Our starting design was a 75-residue minibinder, sitting with one helix and one strand against NADH dehydrogenase [ubiquinone] 1 alpha subcomplex subunit 2 from Schistosomatidae. Every structure and every effect on binding here came from computation, not from experiment.

The target sequence: MAKFGAKVRELRFLVAHTAPSSAGIRDFISRHYLSLKSANPHVKFMIRESEGITPKVFARYEMGKEDYISVANNTADDIISRLKTLDRV

The starting binder: GEESVPFPKSKEELERVKDEFFTMLENELYSKGYTPISIRVILKEENGKPYLLFNQKFLDKKGEVKYEQVKVYLN

Co-folded model of the target and the binder:
Amino acid sequence: MAKFGAKVRELRFLVAHTAPSSAGIRDFISRHYLSLKSANPHVKFMIRESEGITPKVFARYEMGKEDYISVANNTADDIISRLKTLDRV
Amino acid sequence: GEESVPFPKSKEELERVKDEFFTMLENELYSKGYTPISIRVILKEENGKPYLLFNQKFLDKKGEVKYEQVKVYLN
């Protein structure tokens, strides 16, 4: 499970209620979210659910800086792999 | 109390309103010493009046799961 450095302060998961493009991130949350949170106790986690939202994961760093990945139609395994790209050393 | 904002003129404006309230509600929970788990927004209607319903799920200071709702009318 991904371990983020101290520079990552927050992860925000944007999820649509039912849209197929969010099926992978919903699956990721149901199967992997708790493990990810357990591995990263220093990181604030937030799940934002909205109908019609495009699924993304945002990382917030120091000084209000942010980055994100779009995870539409990604599988849960894709998301596990791609989350690593949000780490900053 | 009731929250109200001007009716959004576009899908983009609606999304910005949602984002603003998500951020505000998350910050309020953290300020109370709670840990947000998820916030779900639903667009609903009551007697012809559209509103956003924010369903909040969070851990309180004792680690117990709690739920709270906030309505934001779209005028």
């Amino acid at each position: 499970m991904a371990k983020f450095g101290a520079k990552v302060r927050e992860l925000r998961f944007l999820v649509a209620h039912t849209a197929p493009s969010s099926a992978g991130i919903r699956d990721f949350i149901s199967r992997h979210y708790l493990s990810l949170k357990s591995a990263n106790p220093h990181v604030k986690f937030m799940i934002r659910e909205s109908e019609g939202i495009t699924p993304k994961v945002f990382a917030r760093y120091e000084m209000g800086k942010e980055d994100y990945i779009s995870v539409a139609n990604n599988t849960a395994d894709d998301i596990i792999s791609r989350l690593k790209t949000l780490d900053r050393v | 109390g009731e929250e109200s904002v001007p009716f959004p003129k576009s899908k983009e404006e609606l999304e910005r309103v949602k984002d603003e309230f998500f951020t505000m509600l998350e910050n309020e929970l953290y300020s109370k010493g709670y840990t947000p788990i998820s916030i779900r927004v639903i667009l609903k209607e009551e007697n012809g009046k559209p509103y956003l319903l924010f369903n909040q799920k969070f851990l309180d200071k004792k680690g117990e799961v709690k739920y709270e709702q906030v309505k934001v009318y779209l005028n």

The binder's second strand ran alongside a target strand, with I39 making backbone hydrogen bonds to the target's I47 and E49, and V41 to its E49 and H17. Nearby, the binder's P36, S38, R40 and V41 rested against the target's M46, I47, E49 and S50, respectively, and R40 also reached target H17 in a loop.

From the binder's first helix, F22, T23 and E26 gathered around the target's R48. On either side of that cluster, K18 hydrogen-bonded to target S50 and Y30 leaned on target K44.

In the first trial, with T to E at position 35, predicted binding improved. The threonine had made no lasting contact, whereas the glutamate formed a salt bridge with the target's K37, and the binder's Y30 also picked up target M46. A longer, negative side chain presumably suited the nearby lysine. This became the best design so far.

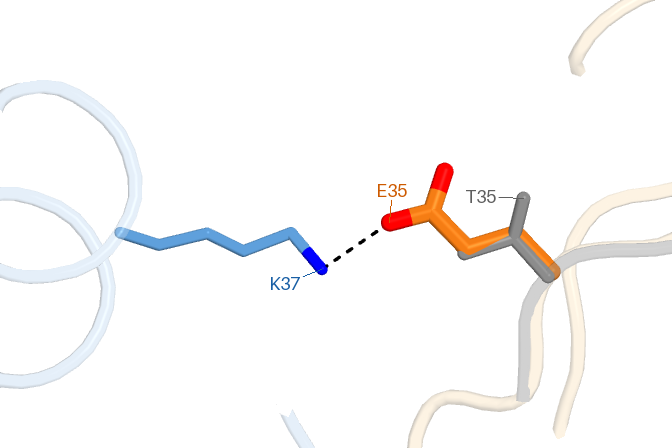
T to E at position 35, with the old side chain in gray, the new one in orange and the target's K37 in blue. Each close-up shows one of several predicted models, with close polar atoms joined by dashes; the description keeps to bonds found in a majority of the models.

When it came to D to N at position 19 with F to M at position 22, modelled binding suffered. D19 had formed a salt bridge with the target's R48, which the neutral asparagine only brushed. Methionine still lay against that arginine, so the lost charge was a plausible cause, although losing the aromatic ring may also have counted. Neither mutation was kept.

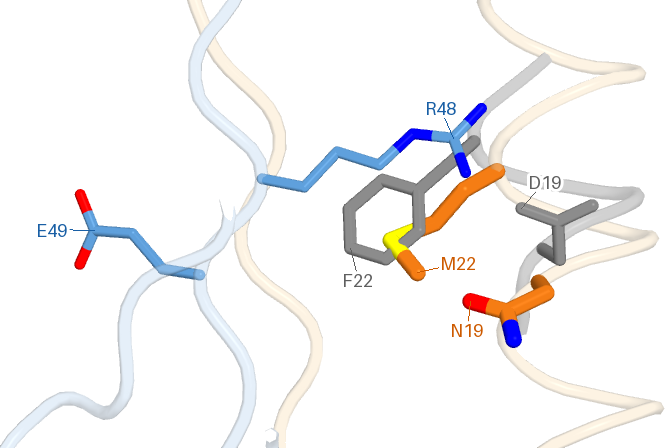
D to N at position 19 and F to M at position 22, beside the target's R48 and E49.

Trial 3, P to Y at position 36 with I to E at position 39, went down as a far worse predicted binder. Where proline had grazed target F45, tyrosine met the target's M46 and hydrogen-bonded to its I47 backbone. E39 preserved the strand pairing. These contacts did not explain the drop, though a charge at position 39 may have been poorly accommodated.

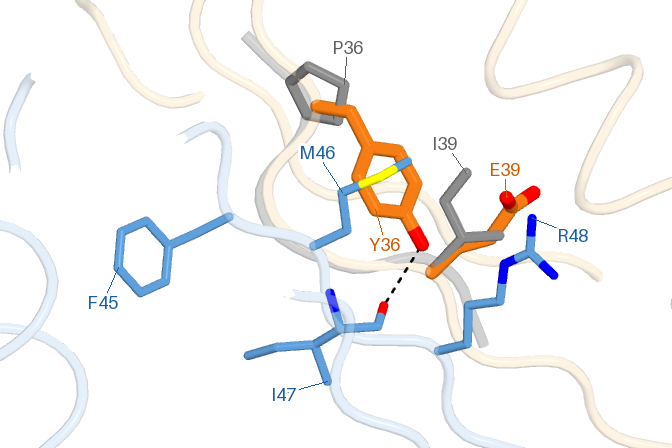
P to Y at position 36 and I to E at position 39, with target residues F45 through R48.

Next came E to W at position 35 and V to Y at position 41: a much weaker binder, by prediction. Tryptophan lay against the target's K37 but could not replace the salt bridge. Tyrosine kept valine's contacts and added a backbone hydrogen bond to target H17. The lost charge pair, the extra bulk, or both could have been responsible.

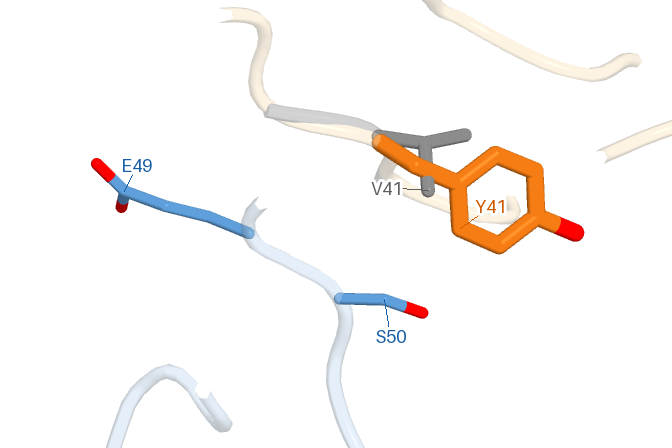
V to Y at position 41, near the target's E49 and S50.

With D to W at position 19 and I to Y at position 39, the binder was predicted to hold the target far less tightly. It could not be placed reliably, so there were no new contacts to read. The mutations removed an acidic partner of target R48 and enlarged a side chain on the paired strand, and either might have unsettled the fit.

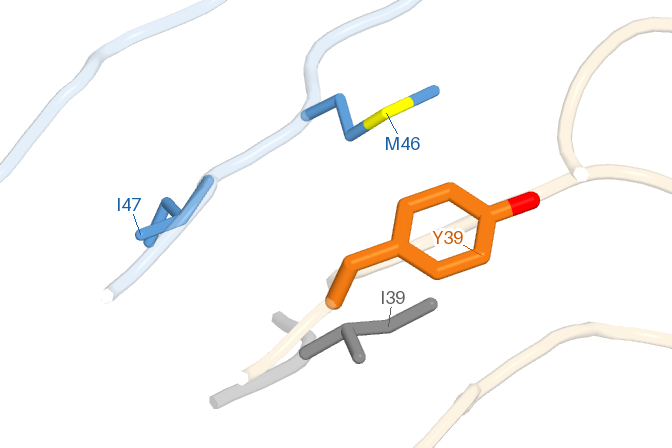
I to Y at position 39, with the target's M46 and I47.

In trial 6, our model estimated that D to I at position 19 with E to G at position 26 greatly diminished binding. Both acids lost their salt bridges to the target's R48, and the binder's T23 lost its hydrogen bond there too. Glycine also scarcely reached target M46. Stripping the arginine of its polar partners seemed costly, and glycine may have loosened the helix as well.

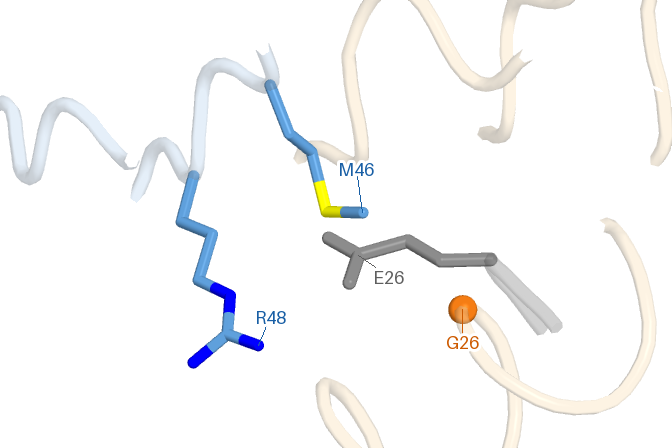
E to G at position 26, beside the target's M46 and R48.

For the variant with E to F at position 3 and Y to M at position 30, computed binding improved. Position 3 made no persistent target contact before or after, while methionine rested on the target's K44 and M46, just as tyrosine had. Its flexible chain may have fitted that patch better, but the contacts did not reveal which mutation helped. Both joined E35 in the best design so far.

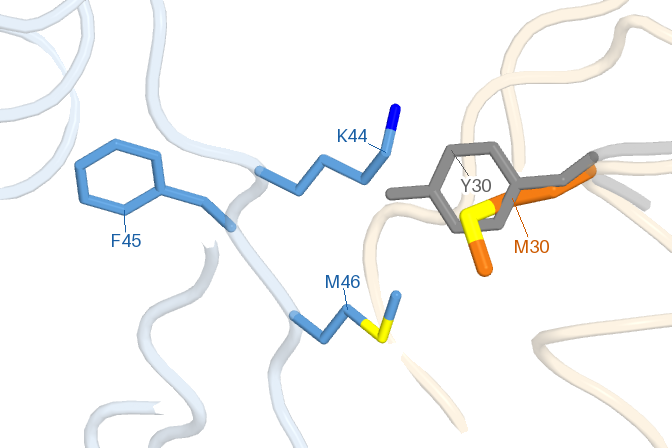
Y to M at position 30, with the target's K44, F45 and M46.

As for M to Q at position 30 with I to W at position 39, predicted binding suffered badly. Glutamine gave up methionine's packing and merely skimmed target K44. Tryptophan kept the backbone pairing and reached target M46, but the binder's T23 lost its bond to target R48, and V41 came off target S50. The binder's E26 also ended up near the target's like-charged E10. Together these suggested a disturbance beyond the mutated sites.

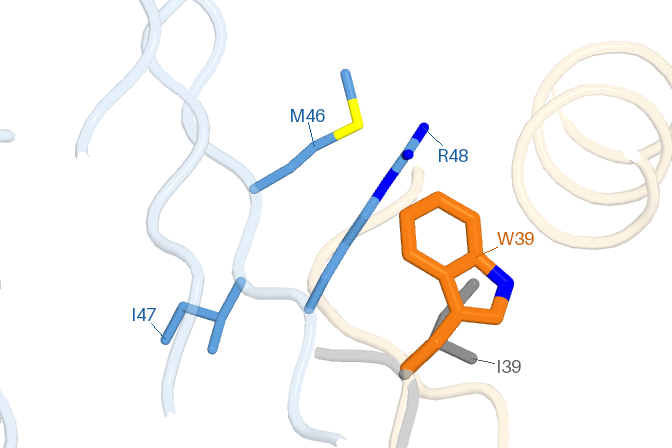
I to W at position 39, near the target's M46, I47 and R48.

Trial 9, F to V at position 22 with R to A at position 40, registered as a far poorer binder in the calculations. No dependable arrangement of the complex emerged. F22 had covered the target's R48, and R40 had spanned its H17 and E49, so shortening both probably withdrew support from helix and strand at once.

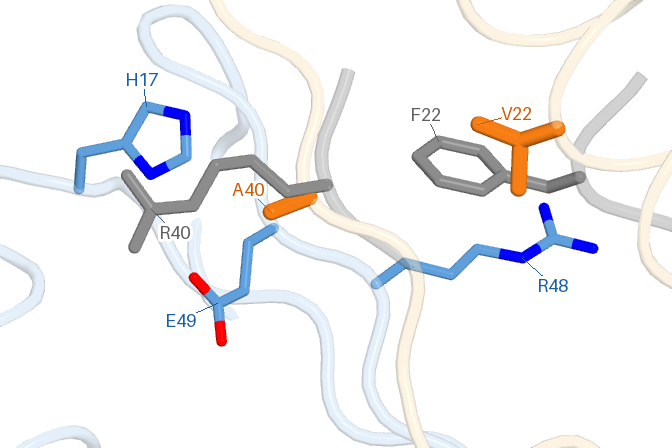
F to V at position 22 and R to A at position 40, with the target's H17, R48 and E49.

Then F to E at position 22 and T to Y at position 23: a much worse predicted binder. Glutamate added a salt bridge to the target's R48. Tyrosine lay against that arginine and hydrogen-bonded to target R12, but threonine's bond to R48 was gone, as was the packing of binder V41 on target S50. The new polar contacts apparently could not make up for the original fit.

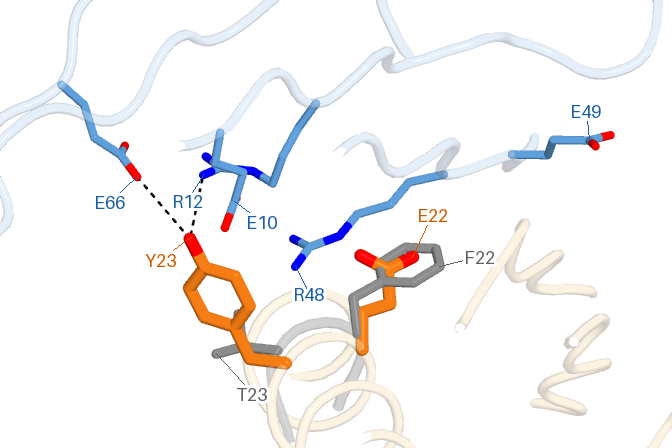
F to E at position 22 and T to Y at position 23, among target residues including R12 and R48.

With G to Q at position 1 and I to T at position 42, the binder appeared in the model to bind more tightly. Position 1 had no settled target contact either way, and threonine, like isoleucine, only grazed target H17. Elsewhere, the binder's F22 gained packing on target S50, while R40 lost its hydrogen bond to H17. The contacts offered no clear explanation, but both mutations were carried into the best design so far.

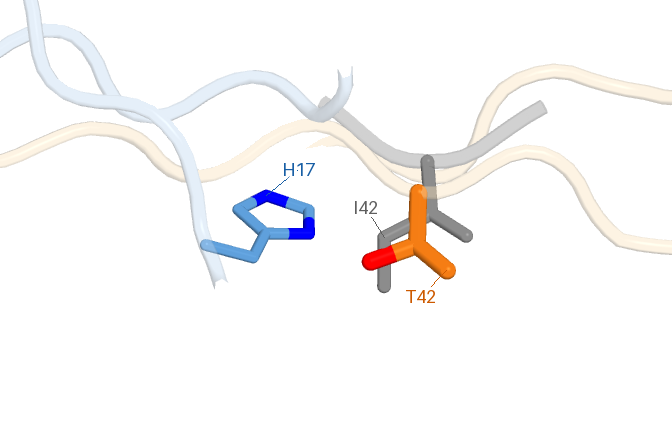
I to T at position 42, beside the target's H17.

Our model estimated that trial 12, E to M at position 15 with E to H at position 26, sharply reduced binding. Methionine found the target's I53, and histidine stayed against its M46. However, the salt bridges to target R48 disappeared from both position 26 and the binder's D19. As in trial 6, leaving that arginine without its acids was a likely cause.

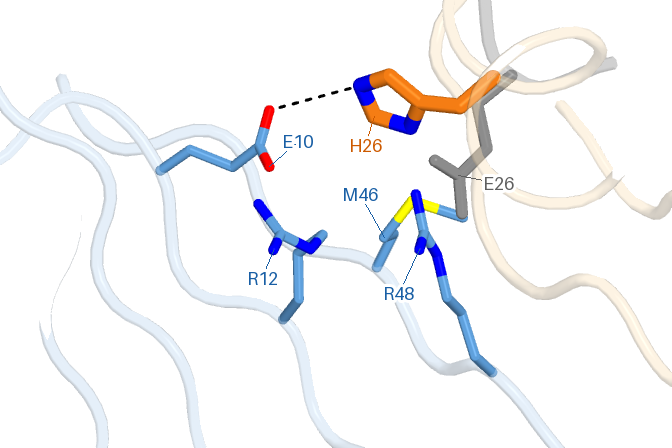
E to H at position 26, with the target's E10, R12, M46 and R48.

For the variant with I to P at position 39, predicted binding deteriorated severely, and no trustworthy placement was found. Isoleucine had paired through its backbone with the target's I47 and E49. Proline has no amide hydrogen to donate and fits poorly within a strand, so this single mutation probably broke the pairing.

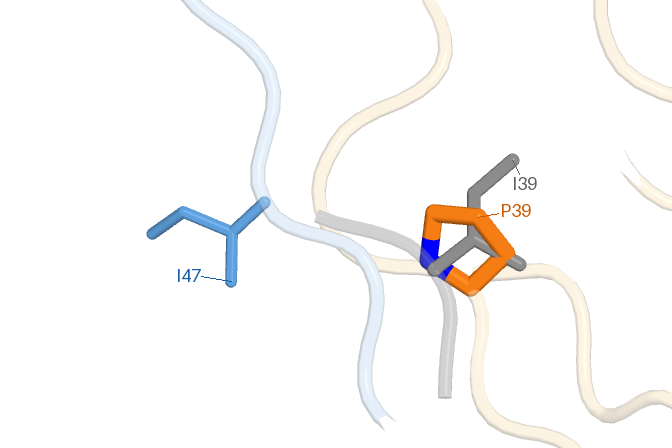
I to P at position 39, next to the target's I47.

In the case of T to D at position 23 with R to L at position 40, modelled binding suffered heavily. The new aspartate formed a salt bridge with target R48, but the binder's D19 lost its own, suggesting an exchange of partners with little gain. Leucine still touched target E49, yet lacked arginine's salt bridge to it and its packing on target H17. The binder's V41 also lost its backbone bond to that histidine.

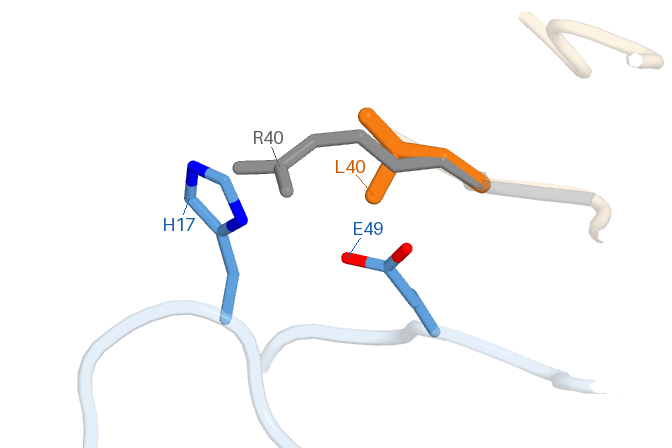
R to L at position 40, with the target's H17 and E49.

Trial 15, S to Y at position 38, came out as a roughly neutral change in predicted binding. Tyrosine stayed on the target's I47 and added packing and a hydrogen bond to its E49. Meanwhile, the binder's M30 left target K44, and E35 lost its salt bridge to target K37. Gains and losses may have cancelled, and the best design so far kept its serine.

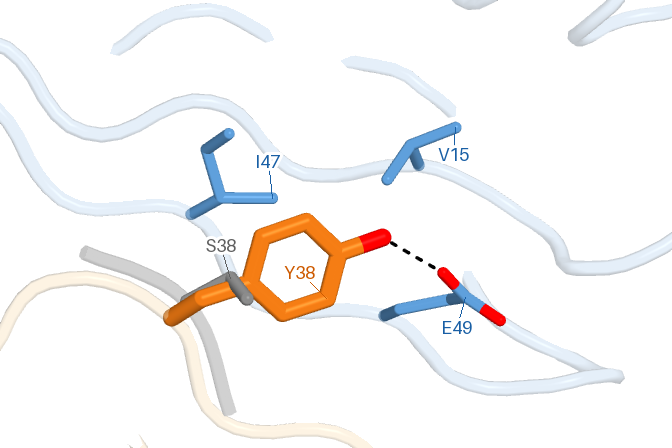
S to Y at position 38, near the target's V15, I47 and E49.

Next, E to W at position 26 and R to K at position 40: a far weaker binder, as computed. Both new side chains retained their packing, but the salt bridges to the target's R48 and E49 were lost, even though lysine remained positive. The binder shifted, and its K18 and T23 lost their hydrogen bonds. A new bridge from binder E15 to target R48 apparently did not compensate.

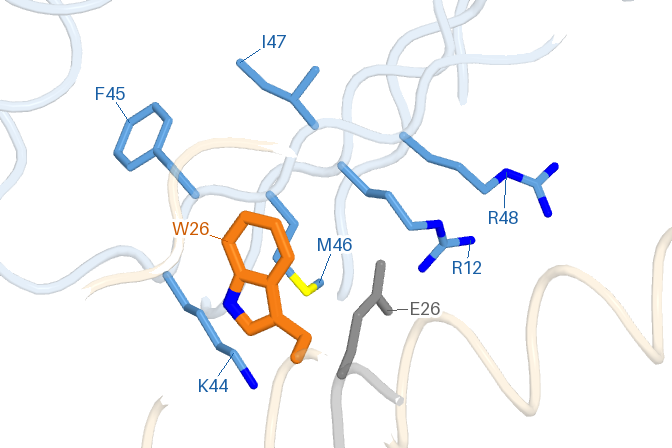
E to W at position 26, with the target's R12 and K44 through R48.

With E to Y at position 26 and I to M at position 37, the binder was expected to bind much less tightly. Tyrosine remained on the target's M46 without the salt bridge to its R48, and position 37 lost its backbone hydrogen bond to target I47. Either loss could have mattered.

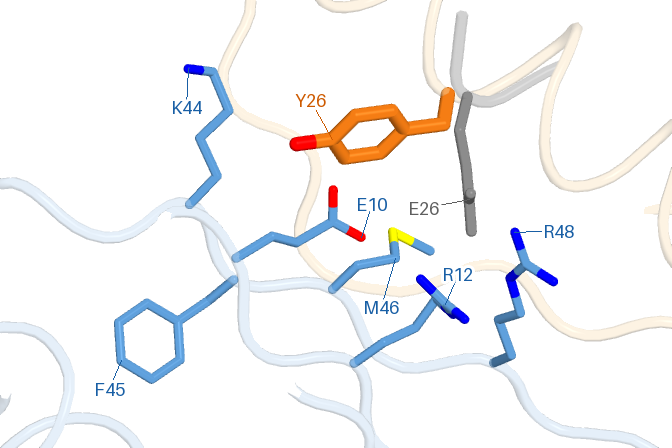
E to Y at position 26, among target residues including M46 and R48.

In trial 18, our model estimated that R to M at position 40 diminished binding. Methionine lay against the target's E49 but lost the salt bridge there and the contact with target H17, while the binder's F22 slipped off target S50. Because this mutation stood alone, it suggested that a long hydrophobic chain could not do arginine's whole job.

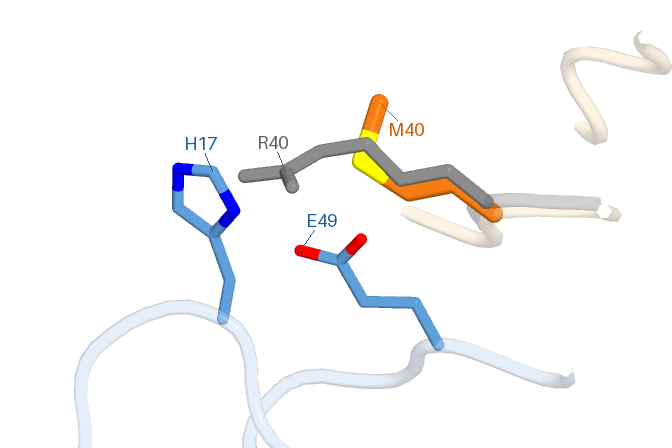
R to M at position 40, beside the target's H17 and E49.

The best design overall was therefore the one from trial 11, predicted to bind far better than the start, with a confidently modelled interface. It carried G to Q at position 1, E to F at position 3, Y to M at position 30, T to E at position 35 and I to T at position 42.

Its sequence: QEFSVPFPKSKEELERVKDEFFTMLENELMSKGYEPISIRVTLKEENGKPYLLFNQKFLDKKGEVKYEQVKVYLN

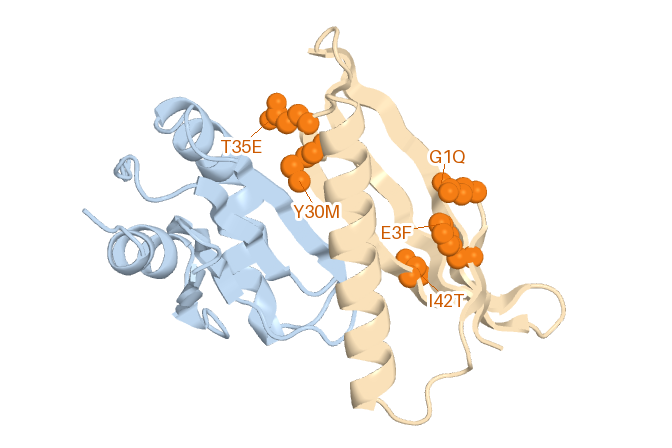
The whole final complex, with the target in pale blue, the binder in pale orange and the side chains that differ from the start as orange spheres.

So what did this target want? The predictions favored a binder strand paired through the backbones of I37, I39 and V41 with the target's I47 and E49. Around that pairing, they favored glutamate at position 35 for target K37, and arginine at position 40 for target H17 and E49. Position 38 accepted serine or tyrosine.

On the binder's helix, they favored surrounding the target's R48 with acids at positions 19 and 26, an aromatic ring at 22 and a small hydrogen-bonding threonine at 23. K18 supplied a hydrogen bond to target S50, and hydrophobic M30 covered target K44 and M46, although its benefit was never isolated.

The predictions argued most directly against proline at position 39 and methionine at position 40. With the caution that these came from paired mutations, they also argued against charged or aromatic residues at 39, a bulky ring at 41, and giving up either acid facing the target's R48, even in exchange for extra packing.